Nanobody design against an anti-sigma factor antagonist

The target is an anti-sigma factor antagonist from Desulfovibrionaceae, or possibly one domain of it.

Target sequence: MGAGWKMESSIDKALIKIIGEVDFTGTPELREEMHDFVKNTAGEVQVDLSELDYLDSSGLASLIELRRILSKEGRSVRIIAVTEQVDRLLNLTQVKSLFGVT

Starting nanobody, numbered sequentially along the chain: EVQLVESGGGLVQAGGSLRLSCAASGFTVETSIMGWYRQAPGKQRVVVASILGGDFTRYANSVKGRFTISRDNAKNTVYLQMNSLKPEDTAVYYCARLRLGPGGNIISWGQGTQVTVSS

Computed backbone of the complex, before any changes:
Amino acid sequence: MGAGWKMESSIDKALIKIIGEVDFTGTPELREEMHDFVKNTAGEVQVDLSELDYLDSSGLASLIELRRILSKEGRSVRIIAVTEQVDRLLNLTQVKSLFGVT
Amino acid sequence: EVQLVESGGGLVQAGGSLRLSCAASGFTVETSIMGWYRQAPGKQRVVVASILGGDFTRYANSVKGRFTISRDNAKNTVYLQMNSLKPEDTAVYYCARLRLGPGGNIISWGQGTQVTVSS
């Protein structure tokens, strides 16, 4: 079976969109795709989570790693779209401010 | 069935310490987003501390340096070590598991344990 998730990207906009269900089994590949994306872009990375259906500790850790990688280059990350449920999860875990979401 | 059972609350003098425990069943703490929350009388329930994947932790500003969240994966248990307690820390403390899954955000609460700090 294929992965239950995918990443769509726009190099010009430094934008990634994560779609579907990202769990423990999918996060190593997601991290590698994020690394490649960062390597080919500049400036602030924008993240769209509006079609994310599943998020657990491994998925959230991948977003934190993305922020860490960008920070090493003096860059930032901003989550530009969320569902109500993702927004609530980010608030309840106290990580919302790390991603420029207010 | 997901269950979270808090224990370790009680009455303590200001400056004292308590360790709260959250015994979990029906899911694995190691792979879960876990947190401690508290509700003071007449106030909303607020986040105190959270522990995420890779043992990444976050703390409310009011407890930084005094409280420590941790977990014991072999016992499937999450802890909150509370030092240098103040009367302002008086609240019911709740353990929770969070994740987003099919059908929306799922949060599971324990029933809470009372912590009372006397001046």
């Amino acid at each position: 079976m294929g992965a239950g998730w995918k990443m769509e990207s726009s190099i010009d906009k430094a934008l990634i969109k994560i779609i579907g269900e990202v769990d423990f089994t999918g996060t190593p590949e997601l991290r590698e795709e994020m690394h490649d994306f960062v390597k080919n872009t500049a400036g602030e990375v924008q993240v769209d989570l509006s079609e994310l259906d599943y998020l657990d500790s491994s998925g959230l850790a991948s977003l934190i790693e993305l922020r860490r990688i960008l920070s090493k280059e003096g860059r930032s990350v901003r989550i530009i779209a969320v569902t109500e449920q993702v927004d609530r999860l980010l608030n309840l875990t106290q990580v919302k401010s790390l991603f420029g979401v207010t | 069935e997901v269950q979270l059972v808090e224990s370790g609350g009680g009455l303590v003098q200001a400056g004292g310490s308590l360790r709260l425990s959250c015994a979990a069943s029906g899911f694995t703490v190691e792979t879960s987003i876990m947190g401690w929350y508290r509700q003071a009388p007449g106030k909303q329930r607020v986040v105190v501390a959270s522990i995420l994947g890779g043992d990444f932790t976050r703390y409310a500003n009011s407890v930084k340096g005094r409280f420590t969240i941790s977990r014991d994966n072999a016992k499937n248990t999450v802890y909150l070590q509370m030092n240098s307690l103040k009367p302002e820390d008086t609240a019911v403390y709740y353990c929770a598991r969070l994740r987003l899954g099919p059908g929306g955000n799922i949060i599971s609460w324990g029933q809470g344990t009372q912590v009372t700090v006397s001046s």

All structures and binding outcomes described here are computed predictions, not measurements.

1. Following R58I/L100Q/N105L, the target is predicted to be bound about as well as by the parent, here the starting nanobody. In CDR2, I58 stays against target Q94 and V95 but loses the arginine's hydrogen bond to the Q94 backbone and its contact with target L98. In CDR3, Q100 keeps target Y54 and gives up D53, L55 and Q85, while L105 newly reaches target R88 and L89. Gains and losses may be cancelling, and the parent is retained.

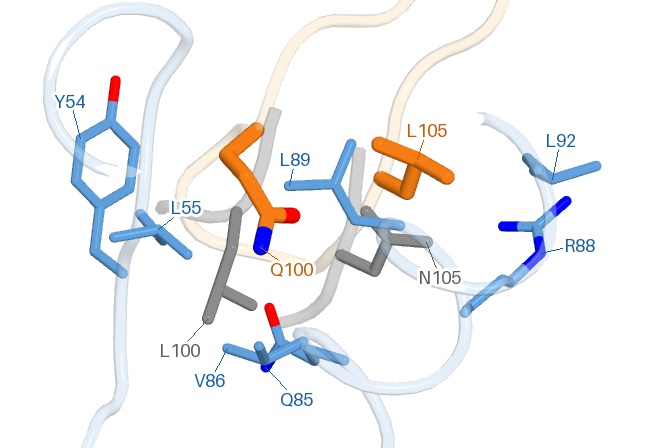
L100Q and N105L with target Y54, L55, R88 and L89, showing old side chains in gray, new ones in orange and target residues in blue. The close-ups each come from a single predicted structure, whose polar contacts are dashed; some don't hold up in repeat predictions, and the text doesn't count them.

2. Given N105L alone, the model expects improved binding. The asparagine in CDR3 has no stable contact with the target. Leucine lies against the helical target residues R88 and L89, and its backbone forms a hydrogen bond to target Q85. The likely benefit is nonpolar cover for L89 and the aliphatic part of R88. Elsewhere, binder Y37 settles against target L92 and binder R58 gains a hydrogen bond to target S97. This design becomes the parent.

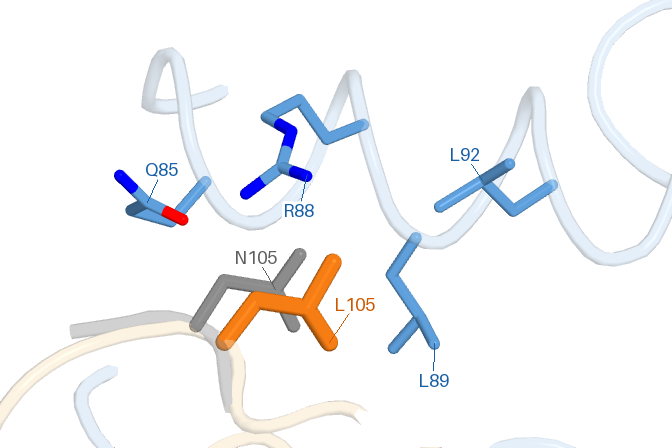
N105L with target Q85, R88, L89 and L92.

3. I33F/F56H is expected to leave binding essentially as it is. In CDR1, F33 keeps the isoleucine's contacts with target D56, S57 and L89 and extends to L55, L60 and T93. In CDR2, H56 stays on target I64 but trades target L98 for A61. The broader reach at position 33 brings no net benefit, perhaps because binder Y37 loses its packing against target L92 and binder L100 leaves target Y54. Neither substitution is kept.

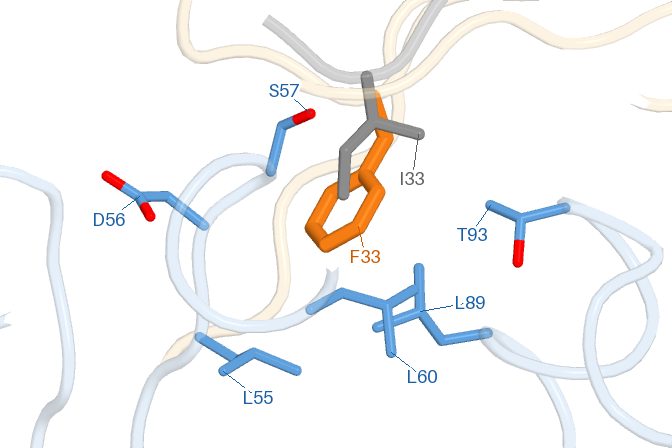
I33F with target L55, D56, S57, L60, L89 and T93.

4. Following F56A, predicted binding is about the same as the parent's. The CDR2 phenylalanine rests on target I64 and L98, whereas alanine only grazes I64. Removing so large a side chain at no apparent cost suggests that the ring contributes little in this parent, although a new hydrogen bond from the backbone of binder T31 to target S57 may compensate. The parent is unchanged.

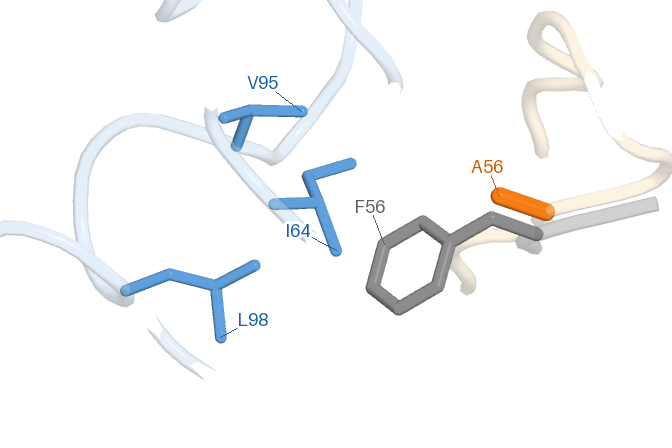
F56A with target I64, V95 and L98.

5. Given L100Q, the model expects diminished binding. The CDR3 leucine contacts target Y54, L55 and Q85 and makes a main-chain hydrogen bond with L55. Glutamine retains only the Y54 contact, and its polar amide is probably a poor match for this partly hydrophobic patch. This supports the idea that L100Q masks the benefit of N105L in trial 1. The substitution is dropped.

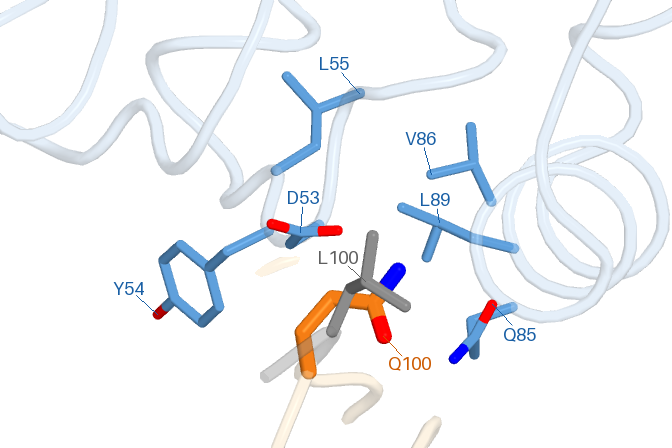
L100Q with target Y54, L55, Q85, V86 and L89.

6. R58I/L100M is expected to improve binding. Binder I58 remains against target Q94 and V95, without the arginine's hydrogen bonds to target Q94 and S97 or its contact with target L98. Binder M100 loses target L55, including the main-chain bond, but keeps Y54 and Q85 and reaches L89. Binder I33 also picks up target L60. Since hydrogen bonds are lost, better nonpolar fit is the more plausible cause, though this trial cannot divide the credit. Both substitutions pass into the new parent.

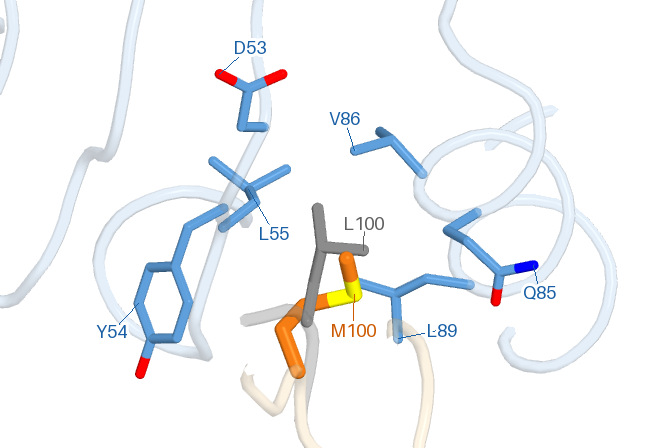
L100M with target Y54, L55, Q85, V86 and L89.

7. Following L105I, the target is modelled as bound about as well as by the parent. Isoleucine covers target R88 and L89 just as leucine does, although the backbone hydrogen bond to target Q85 disappears. Elsewhere, binder M100 gains target V86 and binder L52 loses target T93. Position 105 seems to need an aliphatic side chain more than a particular branching pattern or that hydrogen bond. The parent stays as it is.

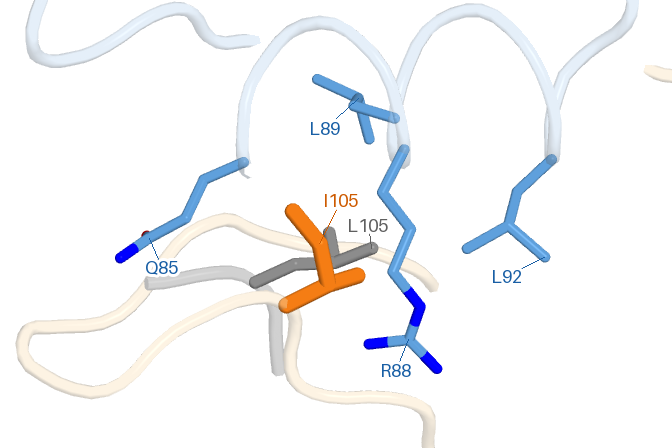
L105I with target Q85, R88, L89 and L92.

8. Given L52I/G53A/L105I, the model expects stronger binding. In CDR2, I52 keeps target L60 and exchanges T93 for A61. Binder A53 preserves the glycine's backbone hydrogen bond to target S57 and adds a methyl group against target S57 and S58, at the start of a helix. In CDR3, I105 loses the bond to target Q85 but extends to target L92. The backbone of binder S32 now bonds to target S57, while that of binder A60 lets go of target Q94. Because L105I alone is neutral, the CDR2 pair is the likelier source of the gain, but neither member is isolated and the three may cooperate. All are carried forward in the new parent.

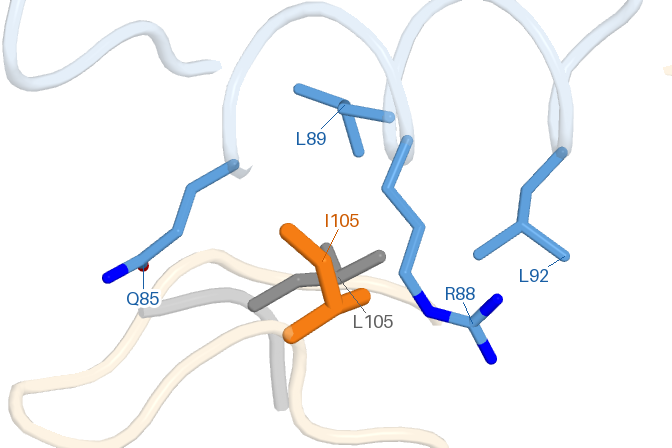
L105I with target Q85, R88, L89 and L92.

9. S50T/I105V is expected to make little difference to binding. In CDR2, threonine retains a hydroxyl and, like serine, sits against target T93 and hydrogen-bonds to its backbone. The shorter V105 still spans target R88, L89 and L92, and the backbone bond to target Q85 returns. Both substitutions conserve the chemistry of their contacts, which probably explains the tolerance. Neither is adopted.

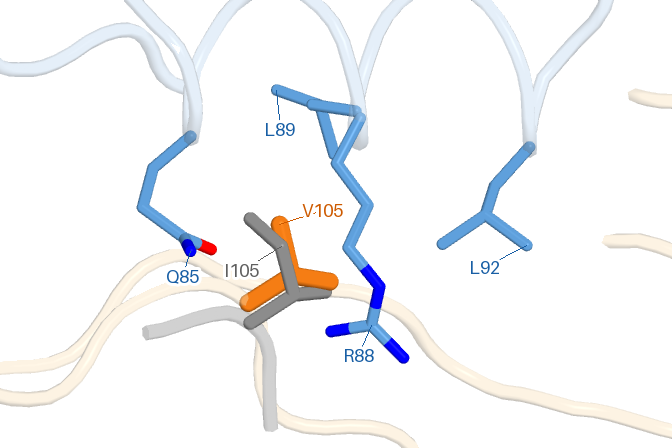
I105V with target Q85, R88, L89 and L92.

10. Following I58Q, predicted binding roughly matches the parent's. Both side chains lie along target Q94 and V95, with isoleucine also touching target I64 and glutamine touching target L98 instead. This CDR2 site apparently accepts a polar end group, perhaps because the glutamine's methylenes supply enough packing. The parent keeps I58.

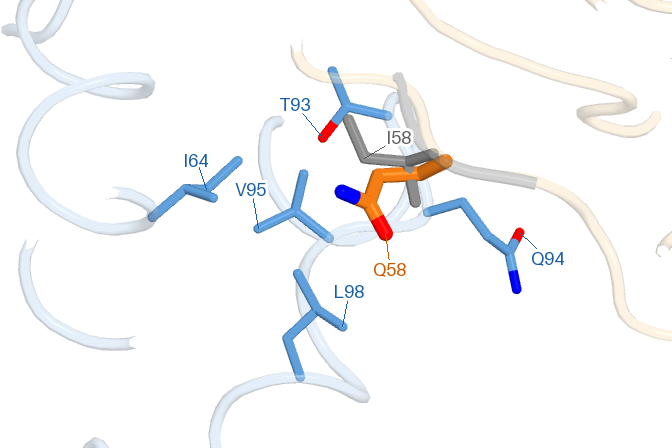
I58Q with target I64, Q94, V95 and L98.

11. Given L98G, the model expects greatly diminished binding. The binder's L98, in CDR3, nestles against the helical target leucines L89 and L92, while glycine hardly reaches L92. Binder I33 also loses target L60, and a new contact between binder I107 and target L92 does not make up the difference. Removing the side chain probably leaves a gap in a hydrophobic cluster, and glycine may loosen the loop as well. The leucine stays.

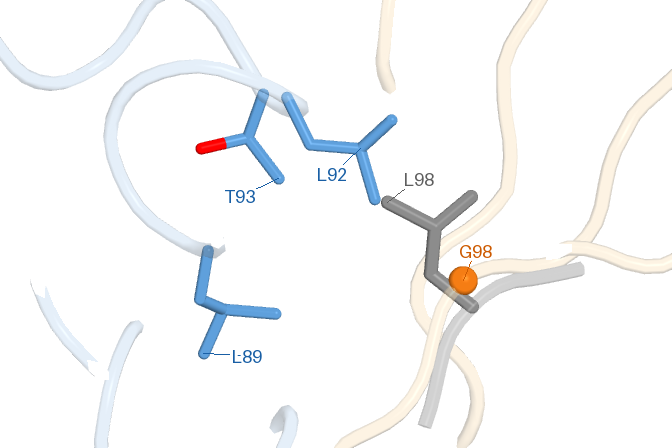
L98G with target L89, L92 and T93.

12. F56M/L98V is expected to leave binding about where it is. Binder M56 keeps target A61 and I64 but loses R68, in line with the earlier tolerance at this position. Binder V98 loses target L89 yet holds L92, which binder I107 also joins. Set beside the glycine result, this suggests that a smaller branched hydrophobe can do much of the work at position 98, though valine is not tested alone. The parent is retained.

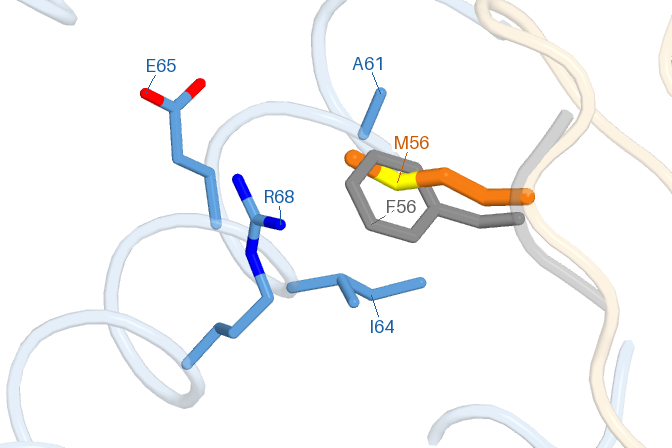
F56M with target A61, I64, E65 and R68.

13. Following I58G/M100L, the target is predicted to be bound less well than by the parent. Binder G58 loses target I64 and only brushes T93, Q94 and V95. Binder L100 recovers target D53 and the main-chain bond with L55, but gives up the methionine's contacts with target V86 and L89. Each substitution removes nonpolar packing, so either could be responsible. Both are discarded.

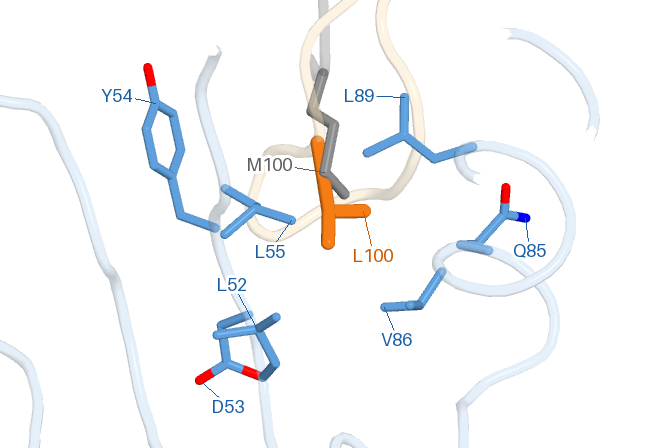
M100L with target D53, Y54, L55, Q85, V86 and L89.

14. M100L alone is expected to weaken binding sharply. Leucine again gains target D53 and the bond with L55 at the expense of V86 and L89. The longer, unbranched methionine appears to reach hydrophobic helix surface that leucine misses here, and that reach seems to outweigh the hydrogen bond. The contacts do not explain why the loss is larger than in trial 13, where binder I58 is also replaced. The parent keeps M100.

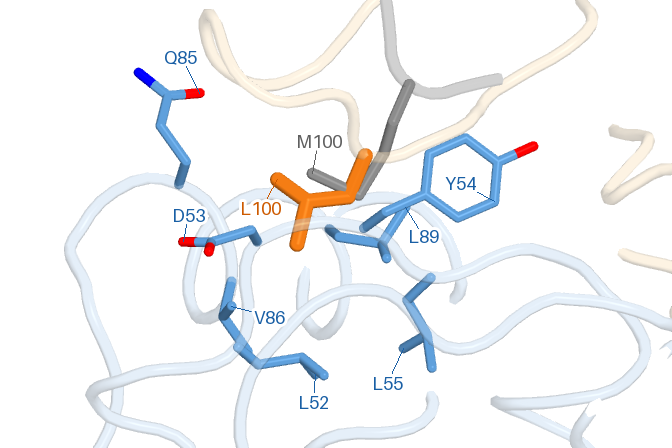
M100L with target D53, Y54, L55, Q85, V86 and L89.

15. Given I33D/Y59R, the model expects poorer binding. In CDR1, D33 hydrogen-bonds to target S57 but abandons the isoleucine's contacts with target L60 and L89. Binder S32 also loses its bond to S57, and binder A53 its packing there. In CDR2, position 59 only skims target Q94 with either side chain. Placing a charge beside the target's leucines is the more likely cause, although an effect of Y59R cannot be excluded. Neither is kept.

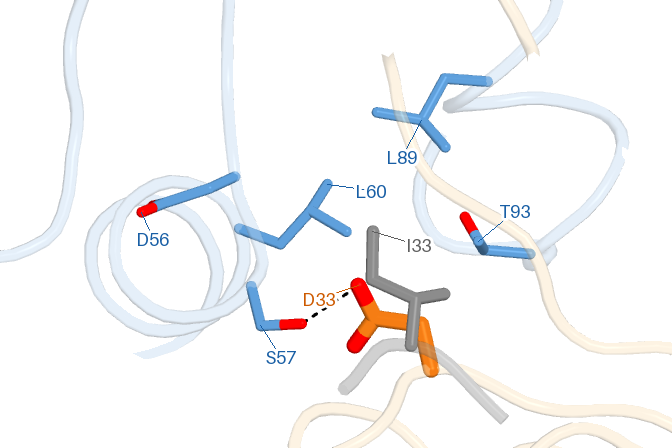
I33D with target D56, S57, L60 and L89.

16. I33L is expected to weaken binding. Leucine meets the same target residues as isoleucine, S57, L60 and L89, so the contacts do not account for the result. Hydrophobicity alone seems insufficient at this CDR1 position. Detailed shape may matter, but the tolerance of phenylalanine alongside F56H in an earlier parent argues against a strict need for beta branching. The isoleucine is retained.

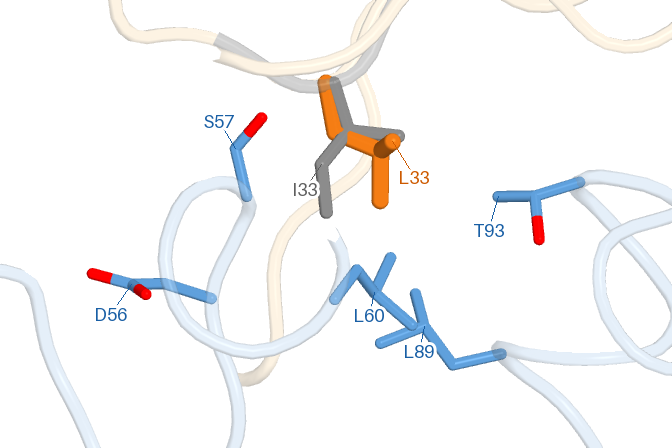
I33L with target D56, S57, L60 and L89.

17. Following A53P, predicted binding is worse than the parent's. Proline in CDR2 still touches target S57 but loses the backbone hydrogen bond to it, along with the contact with target S58. Binder S32 also loses its bond to S57, while binder T31 gains one. Unlike glycine and alanine, proline has no backbone NH to donate, and its ring may also distort the turn. The parent keeps A53.

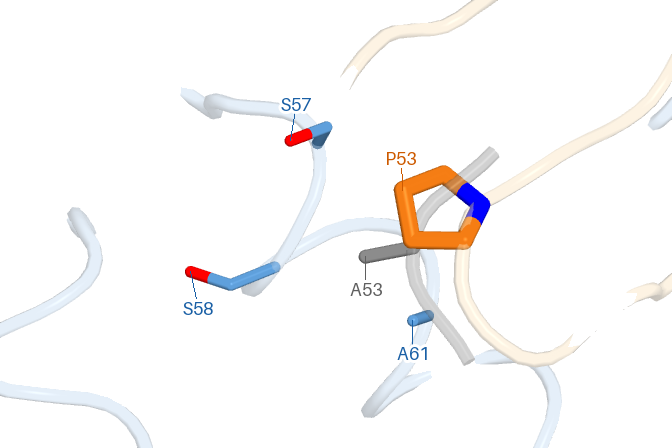
A53P with target S57, S58 and A61.

The best design overall comes from trial 8 and differs from the start by L52I/G53A/R58I/L100M/N105I. It is predicted to bind far better than the starting nanobody, and its interface is modelled with confidence.

Final sequence: EVQLVESGGGLVQAGGSLRLSCAASGFTVETSIMGWYRQAPGKQRVVVASIIAGDFTIYANSVKGRFTISRDNAKNTVYLQMNSLKPEDTAVYYCARLRMGPGGIIISWGQGTQVTVSS

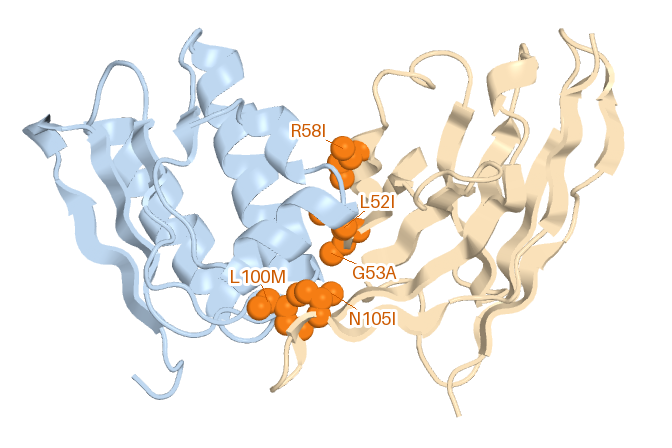
The whole final complex, with the target in pale blue, the binder in pale orange and the side chains that differ from the start as orange spheres.

The predictions favor a binder whose CDR3 covers target V86, L89 and L92 with nonpolar side chains. That means methionine at binder position 100, leucine or possibly valine at 98, and leucine, isoleucine or valine at 105. In CDR1 they favor I33, which bridges target L60 and L89. In CDR2 they favor I52 and A53, tested only together, against target S57, S58, L60 and A61, with the backbones of binder S32 and A53 available to bond to S57. Binder Y37 and S50 supply hydrogen bonds to the target backbone at L92 and T93, though no trial tests their removal. Binder positions 56 and 58 appear the most open to variation.

The predictions most strongly disfavor glycine at binder position 98 and a return to leucine at 100. They also disfavor glutamine at 100, proline at 53, and leucine or probably aspartate at 33. On this target, they tend to reward well-fitted hydrophobic contact over a hydrogen bond gained at its expense.